The binder covers a largely helical surface of a YkgJ family cysteine cluster protein from Thermodesulfobacteriota. Aromatic and aliphatic side chains fill the middle of this surface, with acidic and basic residues around them. The binder is a 69-residue minibinder that makes most of its contacts through its first two helices.

Target sequence: MSFDTTKLPFLNFRNEKQFNDQIQELKKYFRRNENALIEVFKRGDELKEIFIEMDPMLQELTQKICPYCGNVCCANRHGLPEFADIVAFLAMKEEPPTYKLNVDLRAICQFLSNNGCILPRYRRPYRCTWYFCEPMLLEVDIGPIKRYKEFLRLVKALAQKRGELLQAFYQIYKEYK

Starting binder: MRDDYAFLYSFFKRLLRLAEEAPRNPERAKERFKELLDVLWELAKNMSDEGKEFVRERIEKIIRLYDAA

In silico complex, binder last:
């Protein structure tokens, strides 16, 4: 069964008050509905483990490829969260990062340092982990077949667990109004 | 939401490359094509109906190329 994330609210980066109010309301919702959200928290624990398992491989790839790339993929518009990302953070029992919203969306992401992204993998927007540029996919493709299969297994597991988490959340949340 | 499937462009391109390489290296392509295709489907599952249709159309063209090889 697929879950269409367009069923979730829009998180408005262009209105700082609304953005912060939406995050605070969602934090309050998680606190008030802790017992109903037990399955969501379980999926959150599992999702966090997948992010942690993926991180060494992804760090190795980015360190090998990104210093030599002319195209910076880490832009503010990619590093700002969607509502589903805040749900995932809270399900993982993680505090959402503090975001600067009055930024140029095309500029280098506010979380990118000289040493790469300063956020742990599980505190980044989902797209920052499943997006792979052509050079990265090629690098995995030309490597050992066992490494290729493990990489793809982890990306698939990430997508599956994210979907399960959001589906479980929506089953409870749709009654909230 | 339309922006979601733009992020899959690299996956489509990699699948196309594997299909184009298959006549010259069929065992390598056989080992890699299905694995990558399965991930692409999994990434698409939680997209809108429009996004899923976009992905389906592109994949069908690539699969036809691969099967013709």
């Amino acid at each position: 069964m697929s879950f269409d994330t367009t069923k979730l609210p829009f998180l408005n980066f262009r209105n700082e008050k609304q953005f912060n109010d939406q995050i605070q309301e969602l934090k309050k919702y998680f606190r008030r509905n802790e017992n109903a959200l037990i399955e969501v928290f379980k999926r959150g624990d599992e999702l966090k483990e997948i992010f942690i398992e993926m991180d060494p491989m992804l760090q190795e790839l980015t360190q090998k490829i990104c210093p030599y790339c002319g195209n910076v993929c880490c832009a503010n518009r990619h590093g700002l969260p969607e509502f589903a990302d805040i749900v995932a953070f809270l399900a993982m029992k993680e505090e959402p990062p503090t975001y600067k919203l009055n930024v140029d969306l095309r500029a280098i992401c506010q979380f990118l340092s000289n040493n790469g992204c300063i956020l742990p993998r599980y505190r980044r927007p989902y797209r920052c982990t499943w997006y792979f540029c052509e050079p990265m996919l090629l690098e995995v493709d030309i490597g050992p077949i066992k490494r290729y299969k493990e990489f793809l297994r982890l990306v698939k597991a990430l997508a599956q667990k994210r979907g399960e988490l959001l589906q479980a959340f929506y089953q409870i949340y749709k009654e909230y109004k | 939401m339309r922006d979601d499937y733009a992020f899959l462009y690299s996956f489509f391109k990699r699948l196309l490359r594997l299909a184009e390489e298959a006549p010259r290296n069929p065992e390598r392509a056989k080992e890699r094509f299905k694995e990558l295709l399965d991930v692409l489907w999994e990434l698409a599952k939680n997209m809108s109906d429009e996004g899923k249709e976009f992905v389906r159309e592109r994949i069908e063209k690539i699969i036809r190329l691969y099967d013709a090889a």

All structures here are computed, and every statement about binding rests on prediction rather than measurement. Each step is compared with the parent, the best design up to that point, and all replacements are in the binder.

## Step 1: D4F/S10L

D4F/S10L is strongly disfavored by the calculation. In the opening loop, F4 removes a charge that sat near the target's like-charged E82 and rests on target S2. In helix 1, L10 reaches target L137 but cannot make serine's hydrogen bonds to the backbone of F132 and E134. The binder shifts, and its L8 leaves target W130, suggesting that the added bulk fits poorly.

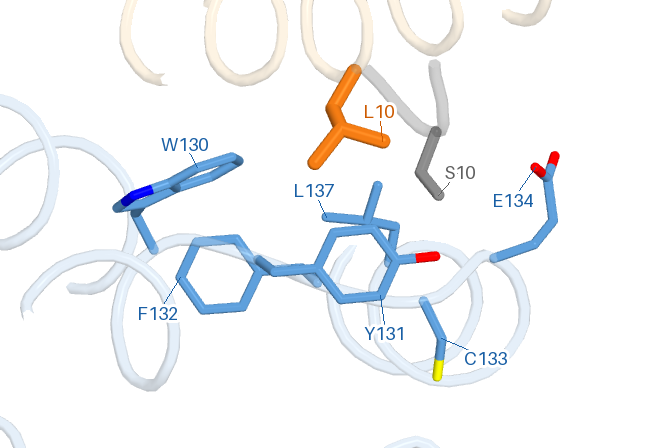
S10L near target F132, E134 and L137, with the old side chain gray, the new one orange and target residues blue. Throughout, dashed lines are the polar contacts of just the one model drawn; a bond that most other predictions lack is treated as absent in the text.

## Step 2: E35K/E42K

The E35K/E42K pair is expected to reduce affinity sharply. Both glutamates lie in helix 2, E35 against target K149 and E42 against K156, A159 and Q160. The variant cannot be placed on the target with confidence, so its contacts are unknown. Repulsion between the new lysines and those of the target is a plausible cause.

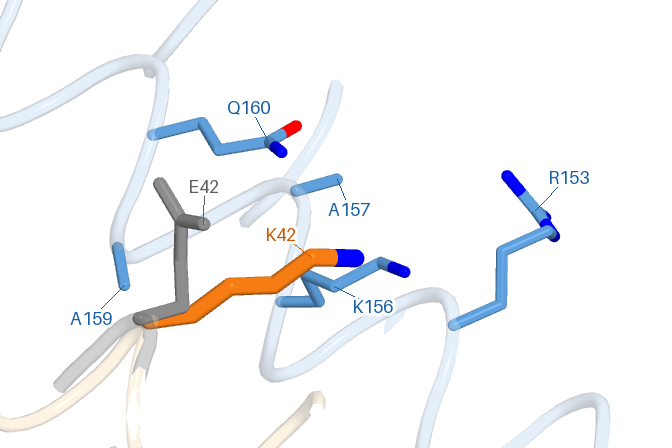
E42K laid onto the parent's pose, beside target K156, A159 and Q160.

## Step 3: E31Q/E42Q

The calculation weighs heavily against E31Q/E42Q. In helix 2, E31 only grazes target I145 and K149, and Q31 makes no lasting contact. Q42 keeps target K156 but leaves A159 and Q160, while binder R32 loses its hold on I145. Removing two negative charges near target lysines may contribute, but the contacts hardly explain so large a loss.

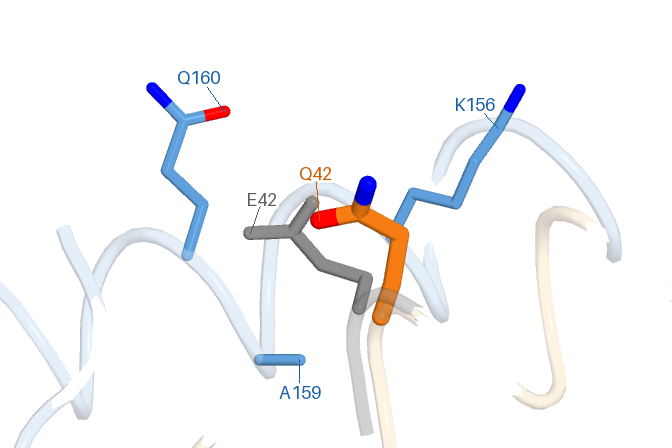
E42Q beside target K156, A159 and Q160.

## Step 4: E42Q/L43S

E42Q/L43S is also expected to reduce affinity. Q42 again touches only target K156. Its neighbor L43 lies against target W130 and V155, whereas the small, polar serine just brushes W130. Binder V39 loses V155 too, so this hydrophobic patch is probably left underfilled.

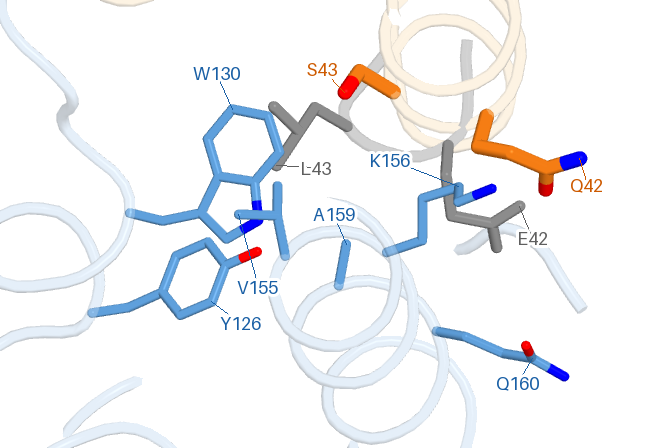
E42Q/L43S facing target W130, V155 and K156.

## Step 5: R28G/L43F

With R28G/L43F, predicted affinity falls steeply. R28, in helix 2, holds target D141 by a salt bridge and a hydrogen bond to its backbone. Glycine gives up both and generally makes helices less stable. F43 keeps target W130 and V155 and adds A159, so the lost arginine is the likelier cause, although the ring is not tested alone.

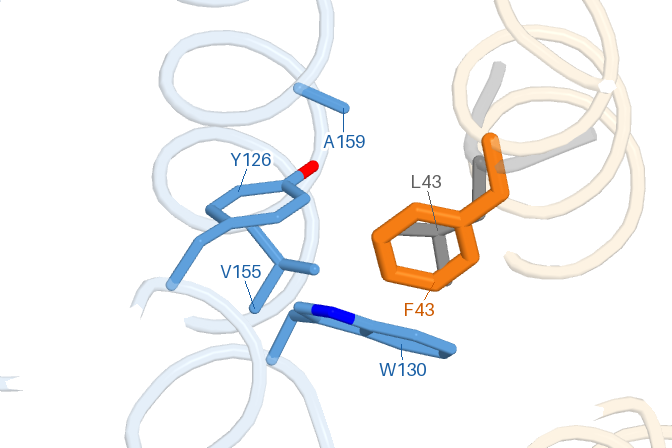
L43F among target W130, V155 and A159.

## Step 6: S10P/E35D

S10P/E35D is favored by the calculation and becomes the parent. P10 trades serine's hydrogen bonds for packing against target Y131, F132 and C133, a loop that its compact ring may suit. D35 forms a salt bridge with target K149, which the longer glutamate merely lay against. Binder D38 also pairs with target K156, while R32 loses its salt bridge to D141. Either replacement could account for the gain.

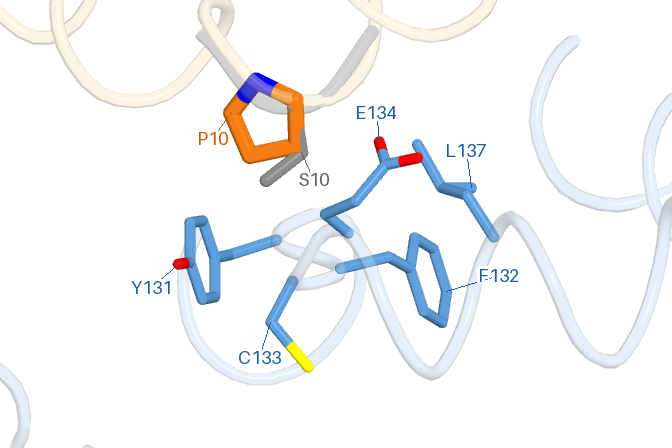
S10P against target Y131, F132 and C133.

## Step 7: D4E/L43I

The calculation disfavors D4E/L43I. E4 no longer sits near target E82, but it finds no steady partner. I43 keeps target W130 and loses V155, while binder P10 leaves Y131. Isoleucine branches closer to the backbone than leucine and may fit this site less well despite being similarly hydrophobic.

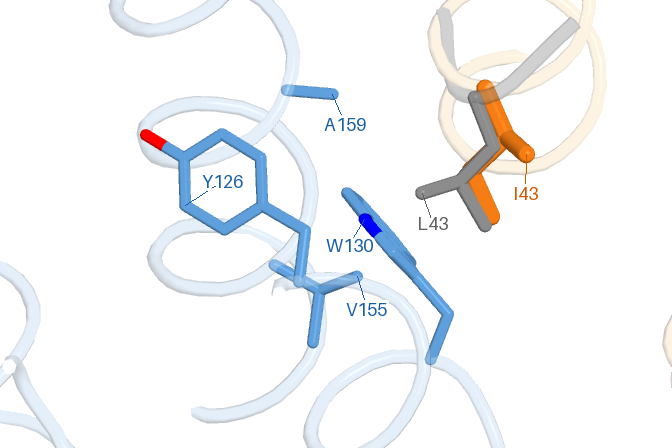
L43I near target W130 and V155.

## Step 8: D4E/R28Q

A large drop in affinity is expected for D4E/R28Q. E4 makes only glancing contact with target W130. The shorter, neutral Q28 loses both of arginine's links to target D141. Together with step 5, this suggests that the arginine matters, although a second replacement accompanies its removal each time.

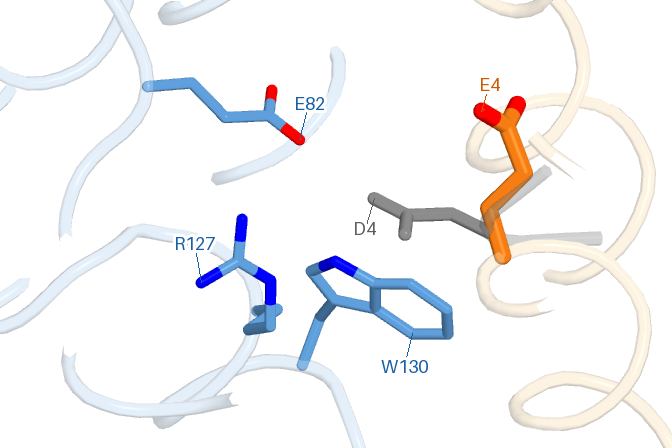
D4E near target E82, R127 and W130.

## Step 9: P10H/D49R

P10H/D49R is expected to reduce affinity. H10 hydrogen-bonds to target Y131 and touches C133 and E134, but loses F132. In helix 3, R49 removes a like-charge pairing with target D4, yet scarcely reaches that residue. Both changes look reasonable chemically, and the contacts leave the decline largely unexplained.

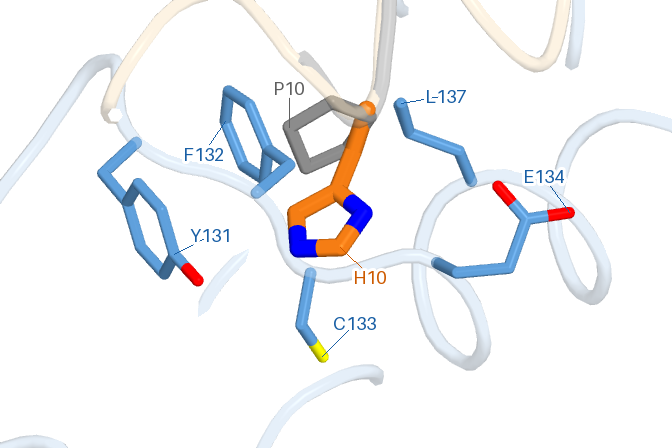
P10H beside target Y131, F132, C133 and E134.

## Step 10: R14K/N46R

R14K/N46R is disfavored by the calculation. In helix 1, R14 forms salt bridges with target E134 and D141 and lies against L137, whereas K14 retains only D141. Arginine's broad charged group may span this site better. In helix 2, R46 keeps a backbone hydrogen bond with target T5 but exchanges F3 for A159 and G163.

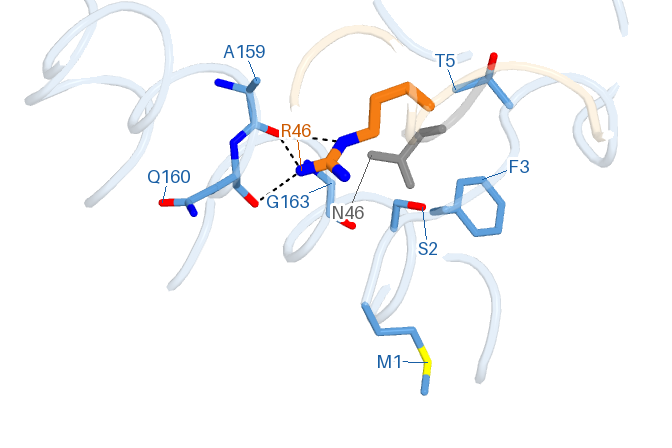
N46R near target F3, T5, A159 and G163.

## Step 11: F7L/E42A

F7L/E42A is expected to enhance affinity, and it is carried forward as the parent. In helix 1, L7 gives up target H78 but keeps R127, W130 and Y131, and binder D4 now rests on R127. A42 retains target K156 and leaves Q160, while binder N46 gains a hydrogen bond to the A159 backbone. The smaller side chains may let the helices settle more comfortably, and alanine favors helices. Whichever replacement is responsible, position 42 can evidently do without a negative charge.

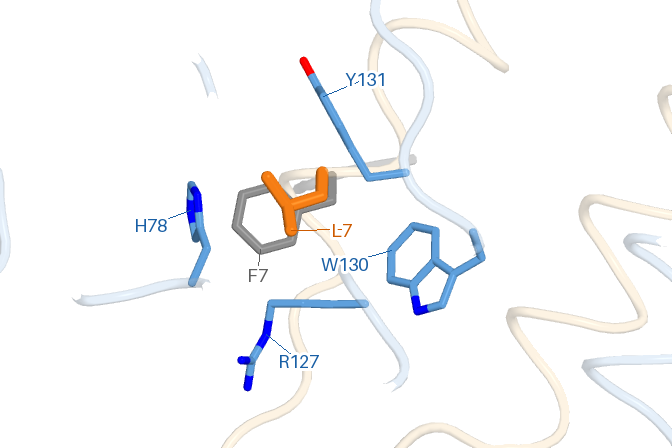
F7L among target H78, R127, W130 and Y131.

## Step 12: F11R/E31K

For F11R/E31K, the calculation points to reduced affinity. F11, in helix 1, lies against target F132 and L137. R11 keeps L137 and hydrogen-bonds to the W130 backbone, but loses F132 and brings a charge into hydrophobic surroundings, which is probably costly. K31 loses the hydrogen bond between this position's backbone and target K149, and may repel that lysine.

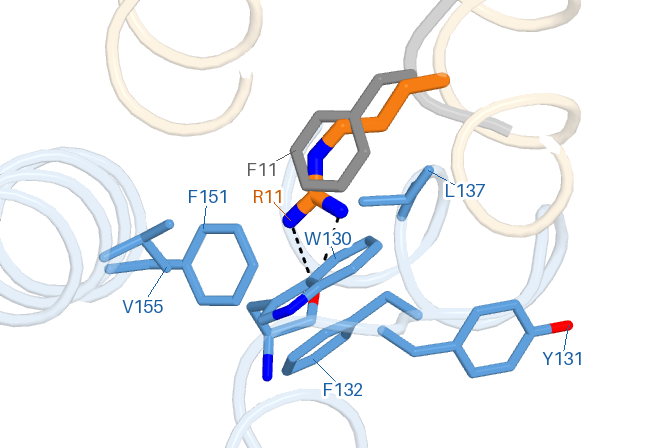
F11R near target W130, F132 and L137.

## Step 13: D38L/M47V

D38L/M47V is disfavored relative to the parent. Position 38, in helix 2, only skims target K156 as either aspartate or leucine. M47, in the loop after that helix, rests on target W130, and the shorter valine loses this contact. Less cover on W130 or the missing charge near K156 could be responsible.

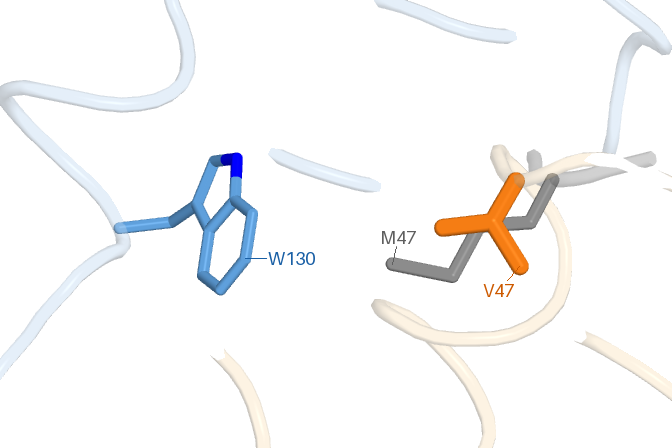
M47V near target W130.

## Step 14: R2S/F11W

R2S/F11W leaves predicted affinity about the same, so the parent stays. Binder R2, in the opening loop, only brushes target E82, and serine makes no stable contact. W11 keeps target F132 and L137, adds W130, F151, L152 and V155, and hydrogen-bonds to the W130 backbone. Binder M47 loses W130 and P10 loses F132, which may offset the larger ring's gains.

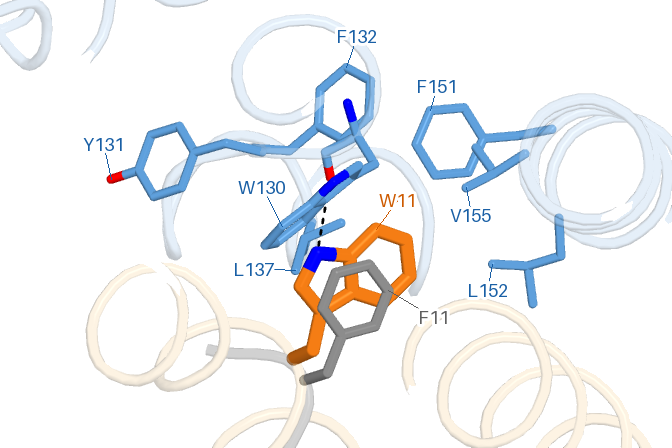
F11W among target W130, F132, L137, F151, L152 and V155.

## Step 15: D3M/F11W

The calculation is similarly indifferent to D3M/F11W, and the parent is retained. Binder D3, also in the opening loop, grazes target T6, and methionine finds no lasting partner. W11 repeats its contacts from step 14, and binder M47 again leaves target W130. Tryptophan thus appears tolerated, but its wider contact brings no net predicted benefit.

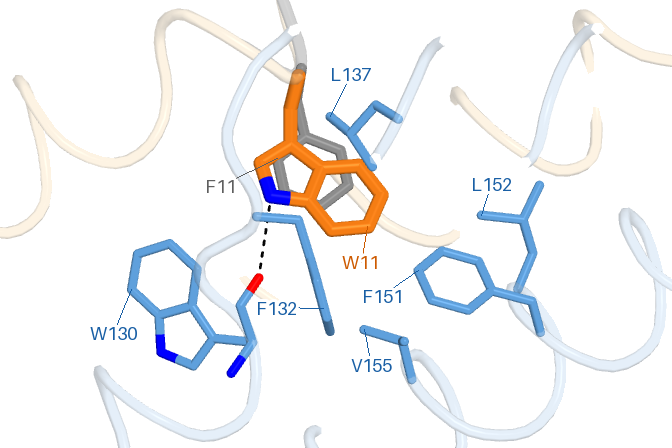
F11W with target W130, F132, L137, F151, L152 and V155 drawn.

## The resulting design

The best design overall comes from step 11 and carries F7L/S10P/E35D/E42A. It is favored over the starting binder, and its interface is predicted with confidence.

Final binder: MRDDYALLYPFFKRLLRLAEEAPRNPERAKERFKDLLDVLWALAKNMSDEGKEFVRERIEKIIRLYDAA

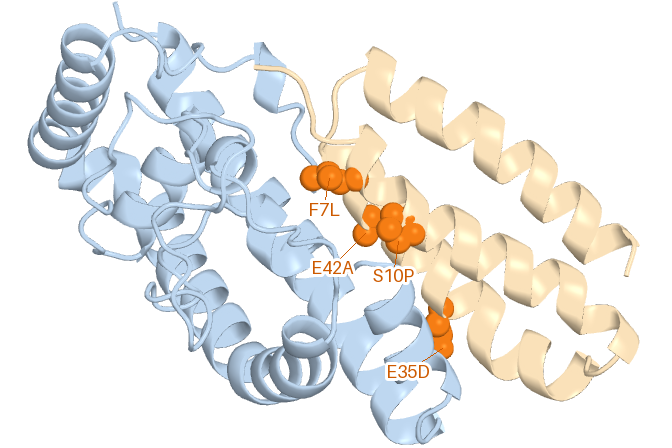
The final complex, with the target pale blue, the binder pale orange and the side chains that differ from the start as orange spheres.

## What the target asks of a binder

The predictions favor a hydrophobic center. Binder L7, L8, L43 and M47 cover target W130, while L36 and V39 rest on target L152. Position 11 suits an aromatic residue, phenylalanine or tryptophan, against target F132 and L137. The favored design also has a compact proline at position 10, against the target's Y131–C133 loop, and a small alanine at 42.

Around this center, the calculation favors complementary charges. Binder K13 pairs with target E134, R14 and R28 with D141, D4 with R127, and D35 with K149. Binder R32 adds a hydrogen bond to the D141 backbone and packs against target I145 and Y148.

The predictions advise against lysines facing target K149 and K156, loss of R14 or R28, a charge at position 11, bulky residues at 10, and shorter-reaching side chains at 43 and 47. Because every replacement is tested in a pair, these preferences for individual positions remain inferences.